The target is the bacterial co-chaperonin GroES.

Target sequence: MGEVNIAPLGDRIIVKPIEREVMKSGIIIPDTAKEKPMEGEVVAAGPGKLGEKGERAPMDVKKGDKVLYGKYSGTEVKINDKNYLIMHQDDVLGIIK

Starting binder sequence: SHPRPGESAQERANRLRNMRRTRRDIRYIERVIRSLRRGLVNGDPAETRAKIRELRAERRFNIALLRHLAA

A model of the two together, with the target as the first chain:
């Protein structure tokens, strides 16, 4: 299993999209959502959001978590010829248990 | 920034939104660095210098990301 060797900075995470139907997971999405929800796996997480005194807030999302996010959240990047997304932690709609 | 080949209106709108957020992050990092350099936050000088180096690296990352989004 390949690991991503790039550590995101701040409160950013790197997400590997999971190509499967979200509706099979039983997740209920509000009708007011502007974007189709997607599922992904967190492959790297940053040190936390920067505070005004230079401190870091703890991350709520960690490597290995399965997350729900909006289709257009974050930025597509290619790492070792594979597509990932870089997004902020607050772009995550939920953590799938 | 110019539309990318094959980019939909939604994709462009989200890319531009991400660019604005990245610019905001850069400005915030610059503000925190400035505050640390002025000594407005008490702390050990060596730890403060190390923090500033870390924040400058984070700023460089965000500038590179912004250029990627704008390309």
């Amino acid at each position: 299993m390949g690991e991503v060797n790039i550590a995101p900075l701040g409160d950013r995470i790197i997400v590997k999209p999971i190509e499967r139907e979200v509706m099979k997971s039983g997740i209920i999405i509000p009708d007011t959502a502007k974007e189709k929800p997607m599922e992904g796996e967190v492959v790297a997480a940053g040190p936390g959001k920067l505070g005004e005194k230079g401190e870091r807030a703890p991350m709520d999302v960690k490597k290995g978590d399965k997350v729900l996010y909006g289709k257009y959240s974050g930025t597509e990047v290619k790492i070792n010829d594979k597509n990932y997304l870089i997004m902020h932690q607050d772009d995550v709609l939920g953590i799938i248990k | 920034s110019h539309p990318r080949p094959g980019e939909s209106a939604q994709e462009r709108a989200n890319r531009l939104r991400n660019m604005r957020r990245t610019r905001r992050d850069i400005r915030y990092i610059e503000r925190v660095i400035r505050s640390l350099r002025r000594g407005l936050v008490n702390g050990d000088p060596a730890e403060t210098r190390a923090k500033i180096r870390e924040l400058r690296a984070e700023r460089r990352f965000n500038i590179a990301l912004l250029r990627h989004l704008a390309a």

All structures and binding effects described here are inferred by computation, not observed in experiments.

The first trial pairs Y28W with E54M, and it seems from the prediction that they are inconsequential for binding. On the binder's first helix, W28 keeps the tyrosine's hydrogen bond to the target's L50 backbone, loses the one to the E52 backbone, and extends its packing to G51. On the second helix, uncharged M54 gives up the salt bridge to target R56, while binder K51 loses its backbone hydrogen bond to target G54 and its like-charge proximity to R56. Gains and losses may cancel, and the starting design remains the current lead.

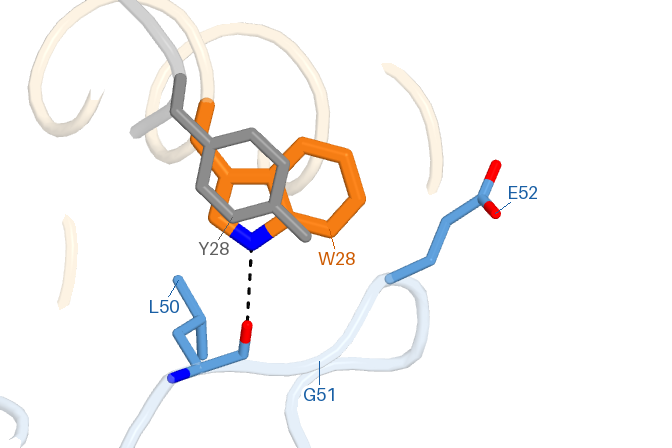
Y28W beside target L50, G51 and E52, with the old side chain in gray, the new one in orange and target residues in blue. Dashes in these pictures mark polar contacts in a single prediction; some don't hold up in repeat predictions, and the text doesn't count them.

With R31D and F61L, the binder's predicted hold on the target is about the same. Position 31 has no steady contact with either charge. The smaller L61 still lies against target L9 but no longer against R12, and the binder's R21 hydrogen bond to target H88 and E54 salt bridge to target R56 also disappear. The pair is set aside.

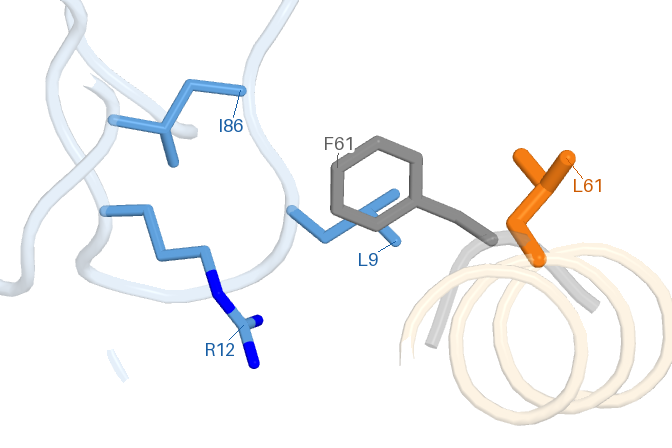
F61L with target L9, R12 and I86.

Computed for R31M: essentially unaltered binding. Neither arginine nor methionine engages the target steadily from this first-helix position, which probably explains the indifference. The current lead keeps R31.

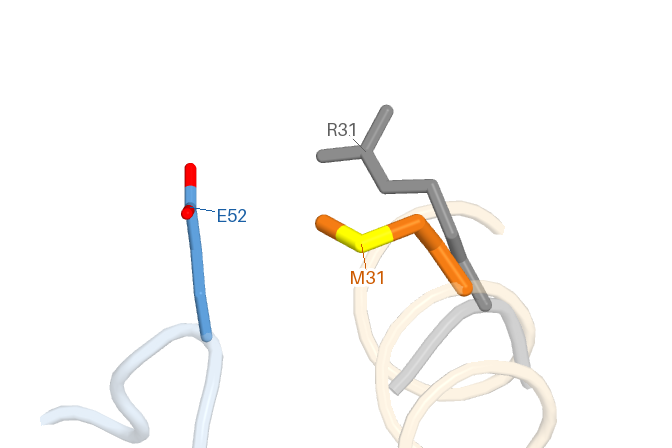
R31M near target E52.

It seems that R21L and E54D, when placed in the current lead, are unfavorable to predicted binding. The variant has no reliable placement on the target. Binder R21 had packed against and hydrogen-bonded to target H88 and formed salt bridges with D90 and D91, and leucine can offer none of that polar chemistry. Aspartate at 54 keeps its charge but has less reach toward target R56. Either mutation could be responsible, and both are dropped.

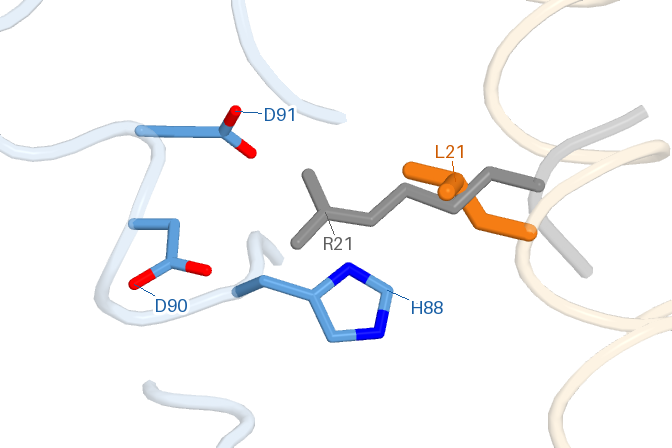
R21L with target H88, D90 and D91.

With E54N and L55R, the modelled hold loosens. No dependable complex emerges, so the new contacts are unknown. E54N removes the charge paired with target R56, while L55R puts a positive side chain where leucine rested on target L50. Since the earlier variant containing E54M tolerated losing that salt bridge, L55R is the likelier cause, though it is not tested alone. Neither is kept.

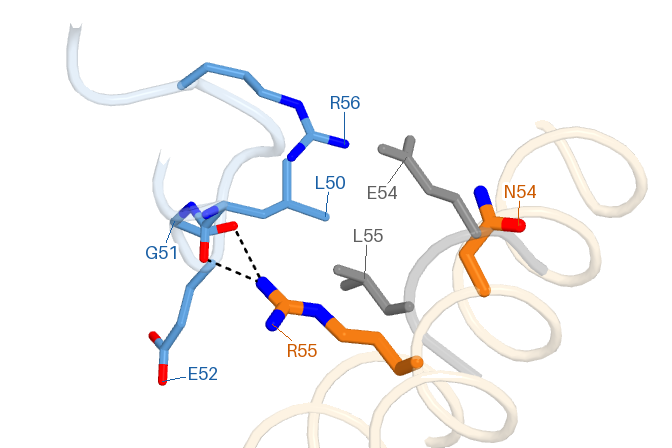
L55R and E54N with target L50, G51, E52 and R56.

Computed for R21Y: weaker binding to the target. The binder's position becomes uncertain. A bulky, largely hydrophobic ring may fit poorly where arginine met the polar cluster of target H88, D90 and D91. The current lead retains R21.

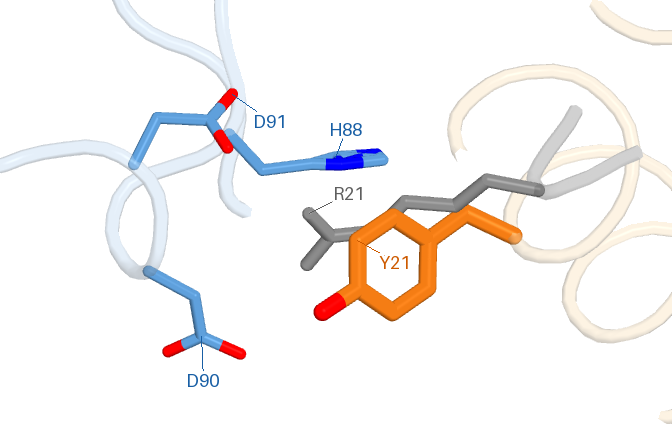
R21Y with target H88, D90 and D91.

The prediction suggests that A57P, when placed in the current lead, is inconsequential for binding. Alanine and proline alike only graze target L9. Binder K51 and E54 both lose their interactions with target R56, one repulsive and one attractive, perhaps because proline disturbs the second helix. The mutation is not adopted.

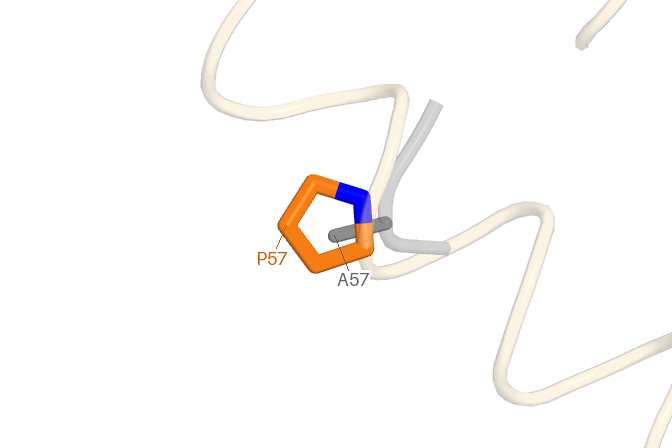
A57P, with no target residue close enough to be drawn.

With E58R and N62G, the binder's grip is expected to loosen. The model cannot settle on a bound arrangement. Binder E58 had packed on target L9 and paired with R56, which an arginine would tend to repel. Glycine at 62 removes the hydrogen bond to target R12 and is a poor helix former. Their effects cannot be separated, and both are discarded.

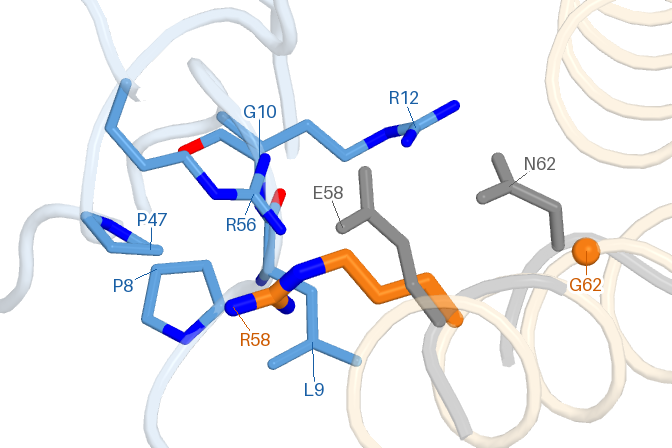
E58R and N62G, laid onto the earlier design's pose, with target residues including L9, R12 and R56.

Computed for N62K: weaker binding. Again there is no trustworthy pose. The asparagine's amide hydrogen-bonded to target R12, whereas lysine cannot accept a hydrogen bond and would bring a like charge toward that arginine. Loss of the acceptor plausibly matters, and N62 stays.

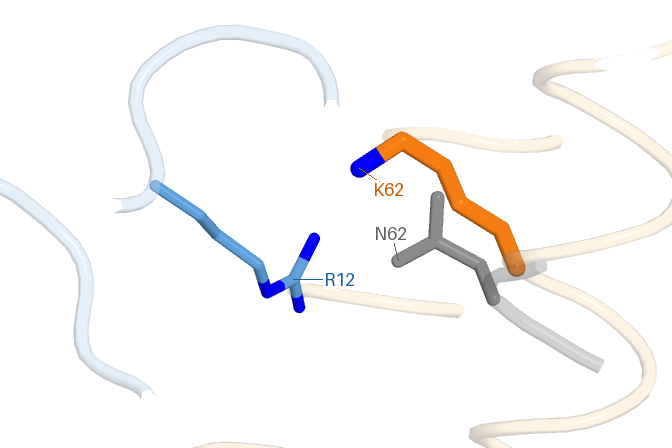
N62K beside target R12.

It seems that V32Y is unfavorable to predicted binding. Valine on the first helix sat against target L50 and E52, while the tyrosine variant cannot be placed with confidence. There may be too little room for a large ring against this target loop, and the current lead keeps V32.

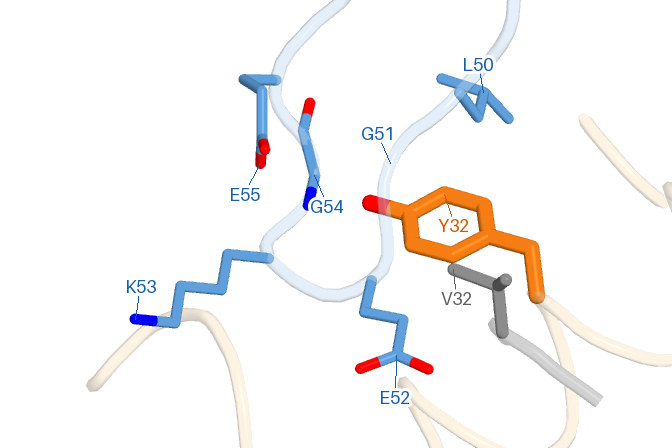
V32Y beside the target loop from L50 to E55.

With L36K and N62M, the computed hold loosens. The resulting pose is too uncertain to read. Binder L36 only brushed target K53, and lysine would set a like charge near it. Methionine is a poor substitute for the amide that bonded to target R12. That loss fits the other results at 62, but L36K may contribute, and neither goes forward.

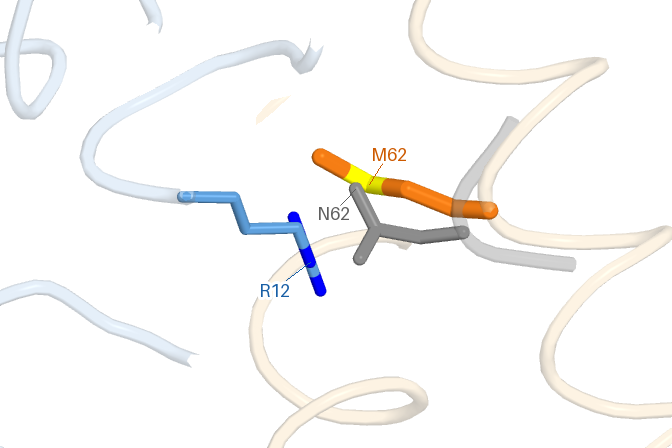
N62M beside target R12.

Computed for Y28H: tighter binding to the target. Histidine preserves the hydrogen bond to the target's L50 backbone and the packing on L50 and E52, but lacks tyrosine's bond to the E52 backbone. The contacts do not explain the gain, though a smaller ring may sit more comfortably on this loop. Y28H enters the current lead.

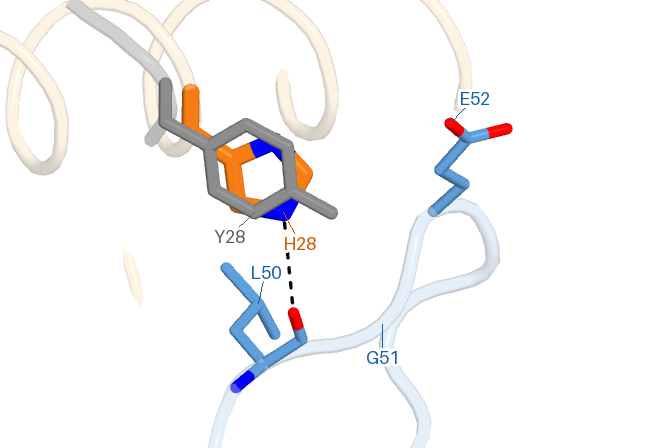
Y28H with target L50, G51 and E52.

It seems that S35K and L65I, when placed in the current lead, are strongly favorable to predicted binding. Serine had no steady contact, whereas K35 reaches from the first helix to form a salt bridge with target E52. On the second helix, leucine only skimmed target R12, while the β-branched I65 packs against R12 and I86. Elsewhere, binder T22 gains a hydrogen bond to target R12, binder I29 meets target L50 and binder F61 meets target I86, although binder N14 loses a bond to the target's Y72 backbone. The binder appears to seat more closely along both helices. Neither mutation can be credited alone, and both join the current lead.

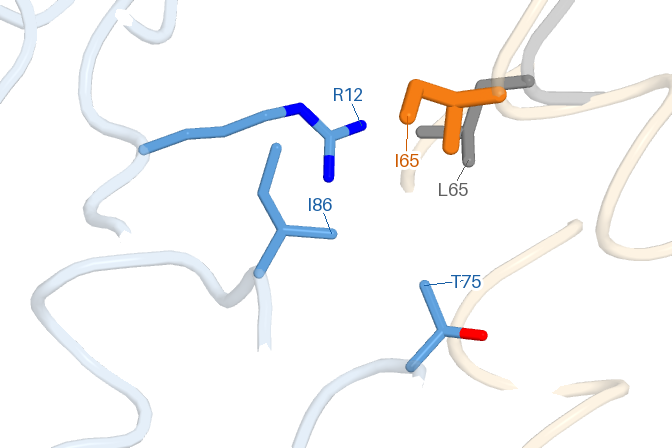
L65I with target R12, T75 and I86.

With D25V, the predicted hold loosens. The aspartate, in the middle of the first helix, formed a salt bridge with target R12 and a hydrogen bond with H88. Valine scarcely reaches H88, and binder I29 also comes away from target L50. This polar site appears to need the carboxylate, so D25 stays.

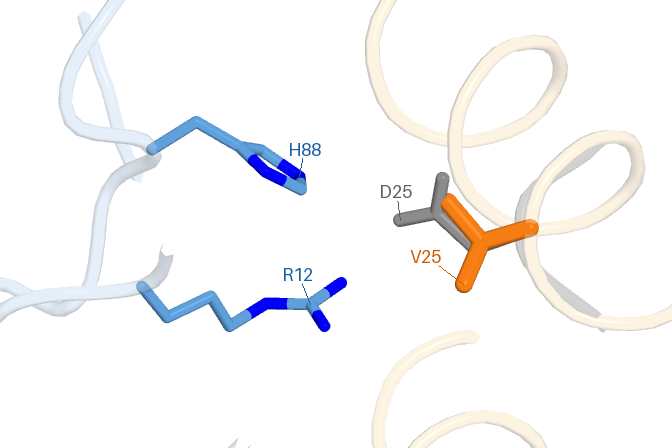
D25V with target R12 and H88.

Computed for R21H: largely unaltered binding. Histidine keeps the packing on target H88 but gives up the salt bridges to D90 and D91, and binder I65 loses touch with target I86. Those salt bridges therefore look dispensable in the current lead. A compact polar ring may suit the site better than leucine or tyrosine, although those were tried in an earlier background. R21 is retained.

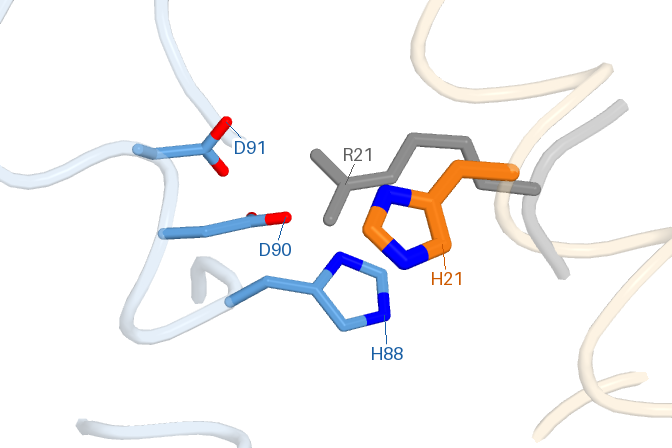
R21H with target H88, D90 and D91.

The model suggests that I29V, when placed in the current lead, is favorable to binding. Both side chains pack on target L50 from the first helix, so the contacts leave the gain unexplained. Removing a methyl group may ease a tight fit. I29V is carried forward.

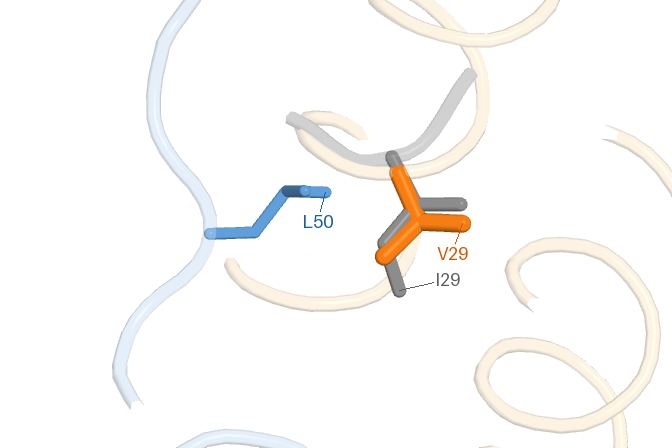
I29V beside target L50.

With N62S, the hold on the target is predicted to loosen. Serine makes no steady contact, so the hydrogen bond to target R12 is gone. Its hydroxyl can accept such a bond but is probably too close to the backbone to reach. The current lead keeps N62.

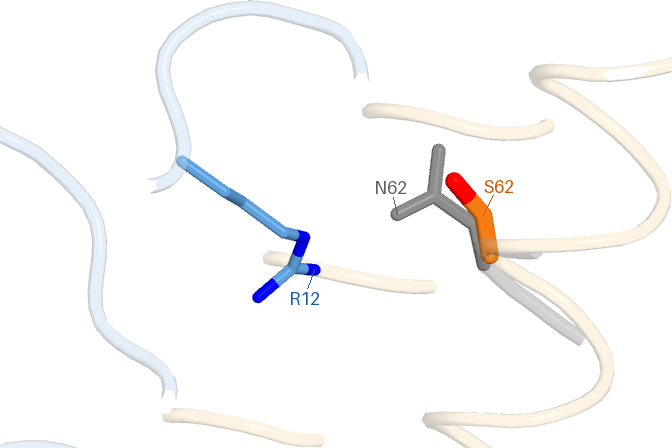
N62S beside target R12.

Computed for M19I and D44S: practically unaltered binding. Position 19 lies on the first helix and 44 in the binder's connecting loop, and neither makes steady target contact before or after mutation. That likely accounts for the result, and the pair is left out.

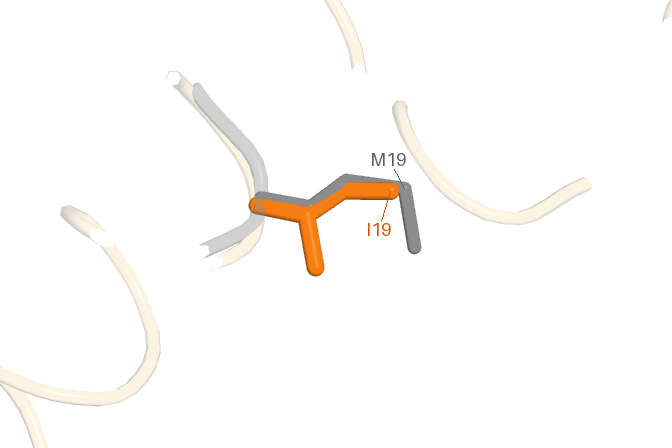
M19I, with no target residue close enough to be drawn.

The best design overall carries Y28H, I29V, S35K and L65I. It is predicted to bind far better than the starting design, with a confidently modelled interface.

Final binder sequence: SHPRPGESAQERANRLRNMRRTRRDIRHVERVIRKLRRGLVNGDPAETRAKIRELRAERRFNIAILRHLAA

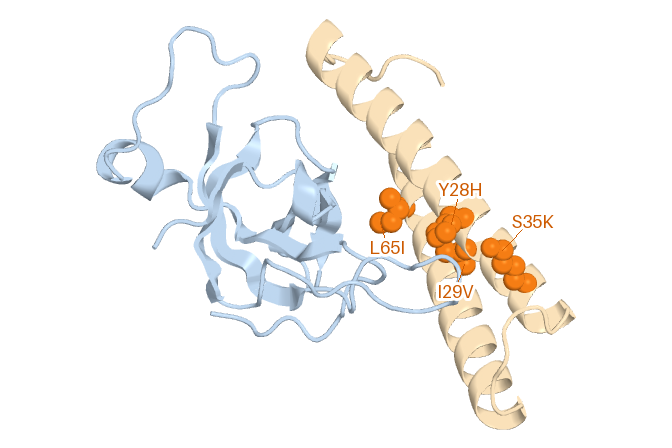
The final complex, with the target in pale blue, the binder in pale orange and side chains that differ from the start as orange spheres.

The predictions favor a binder that surrounds target R12 with complementary side chains: a carboxylate at 25, which also bonds to target H88, and an asparagine at 62, supported by a hydrogen bond from T22. Every variant that replaces binder D25 or N62 fares worse. Beside them, binder F61 and I65 provide hydrophobic cover, together spanning target P8, L9, R12 and I86.

At the target's L50 to E52 loop, the models prefer modest bulk, with histidine at binder position 28, valines at 29 and 32, and leucine at 55. Lysine at 35 pairs with target E52, though its benefit is seen only together with I65. Binder E58 complements target R56 and is worth keeping, while the E54 salt bridge appears less important. Position 21, facing target H88, D90 and D91, accepts arginine or histidine. Binder Q10, E11 and N14 rest on target Y72, and H68 and L69 on target T75, but these positions are untested.

The predictions argue against tyrosine at binder positions 21 or 32 and, less certainly because they come from paired mutations, against leucine at 21 or arginine at 55 or 58. The substitutions tried at 19, 31, 44 and 57, where the binder has little or no contact with the target, bring no computed gain.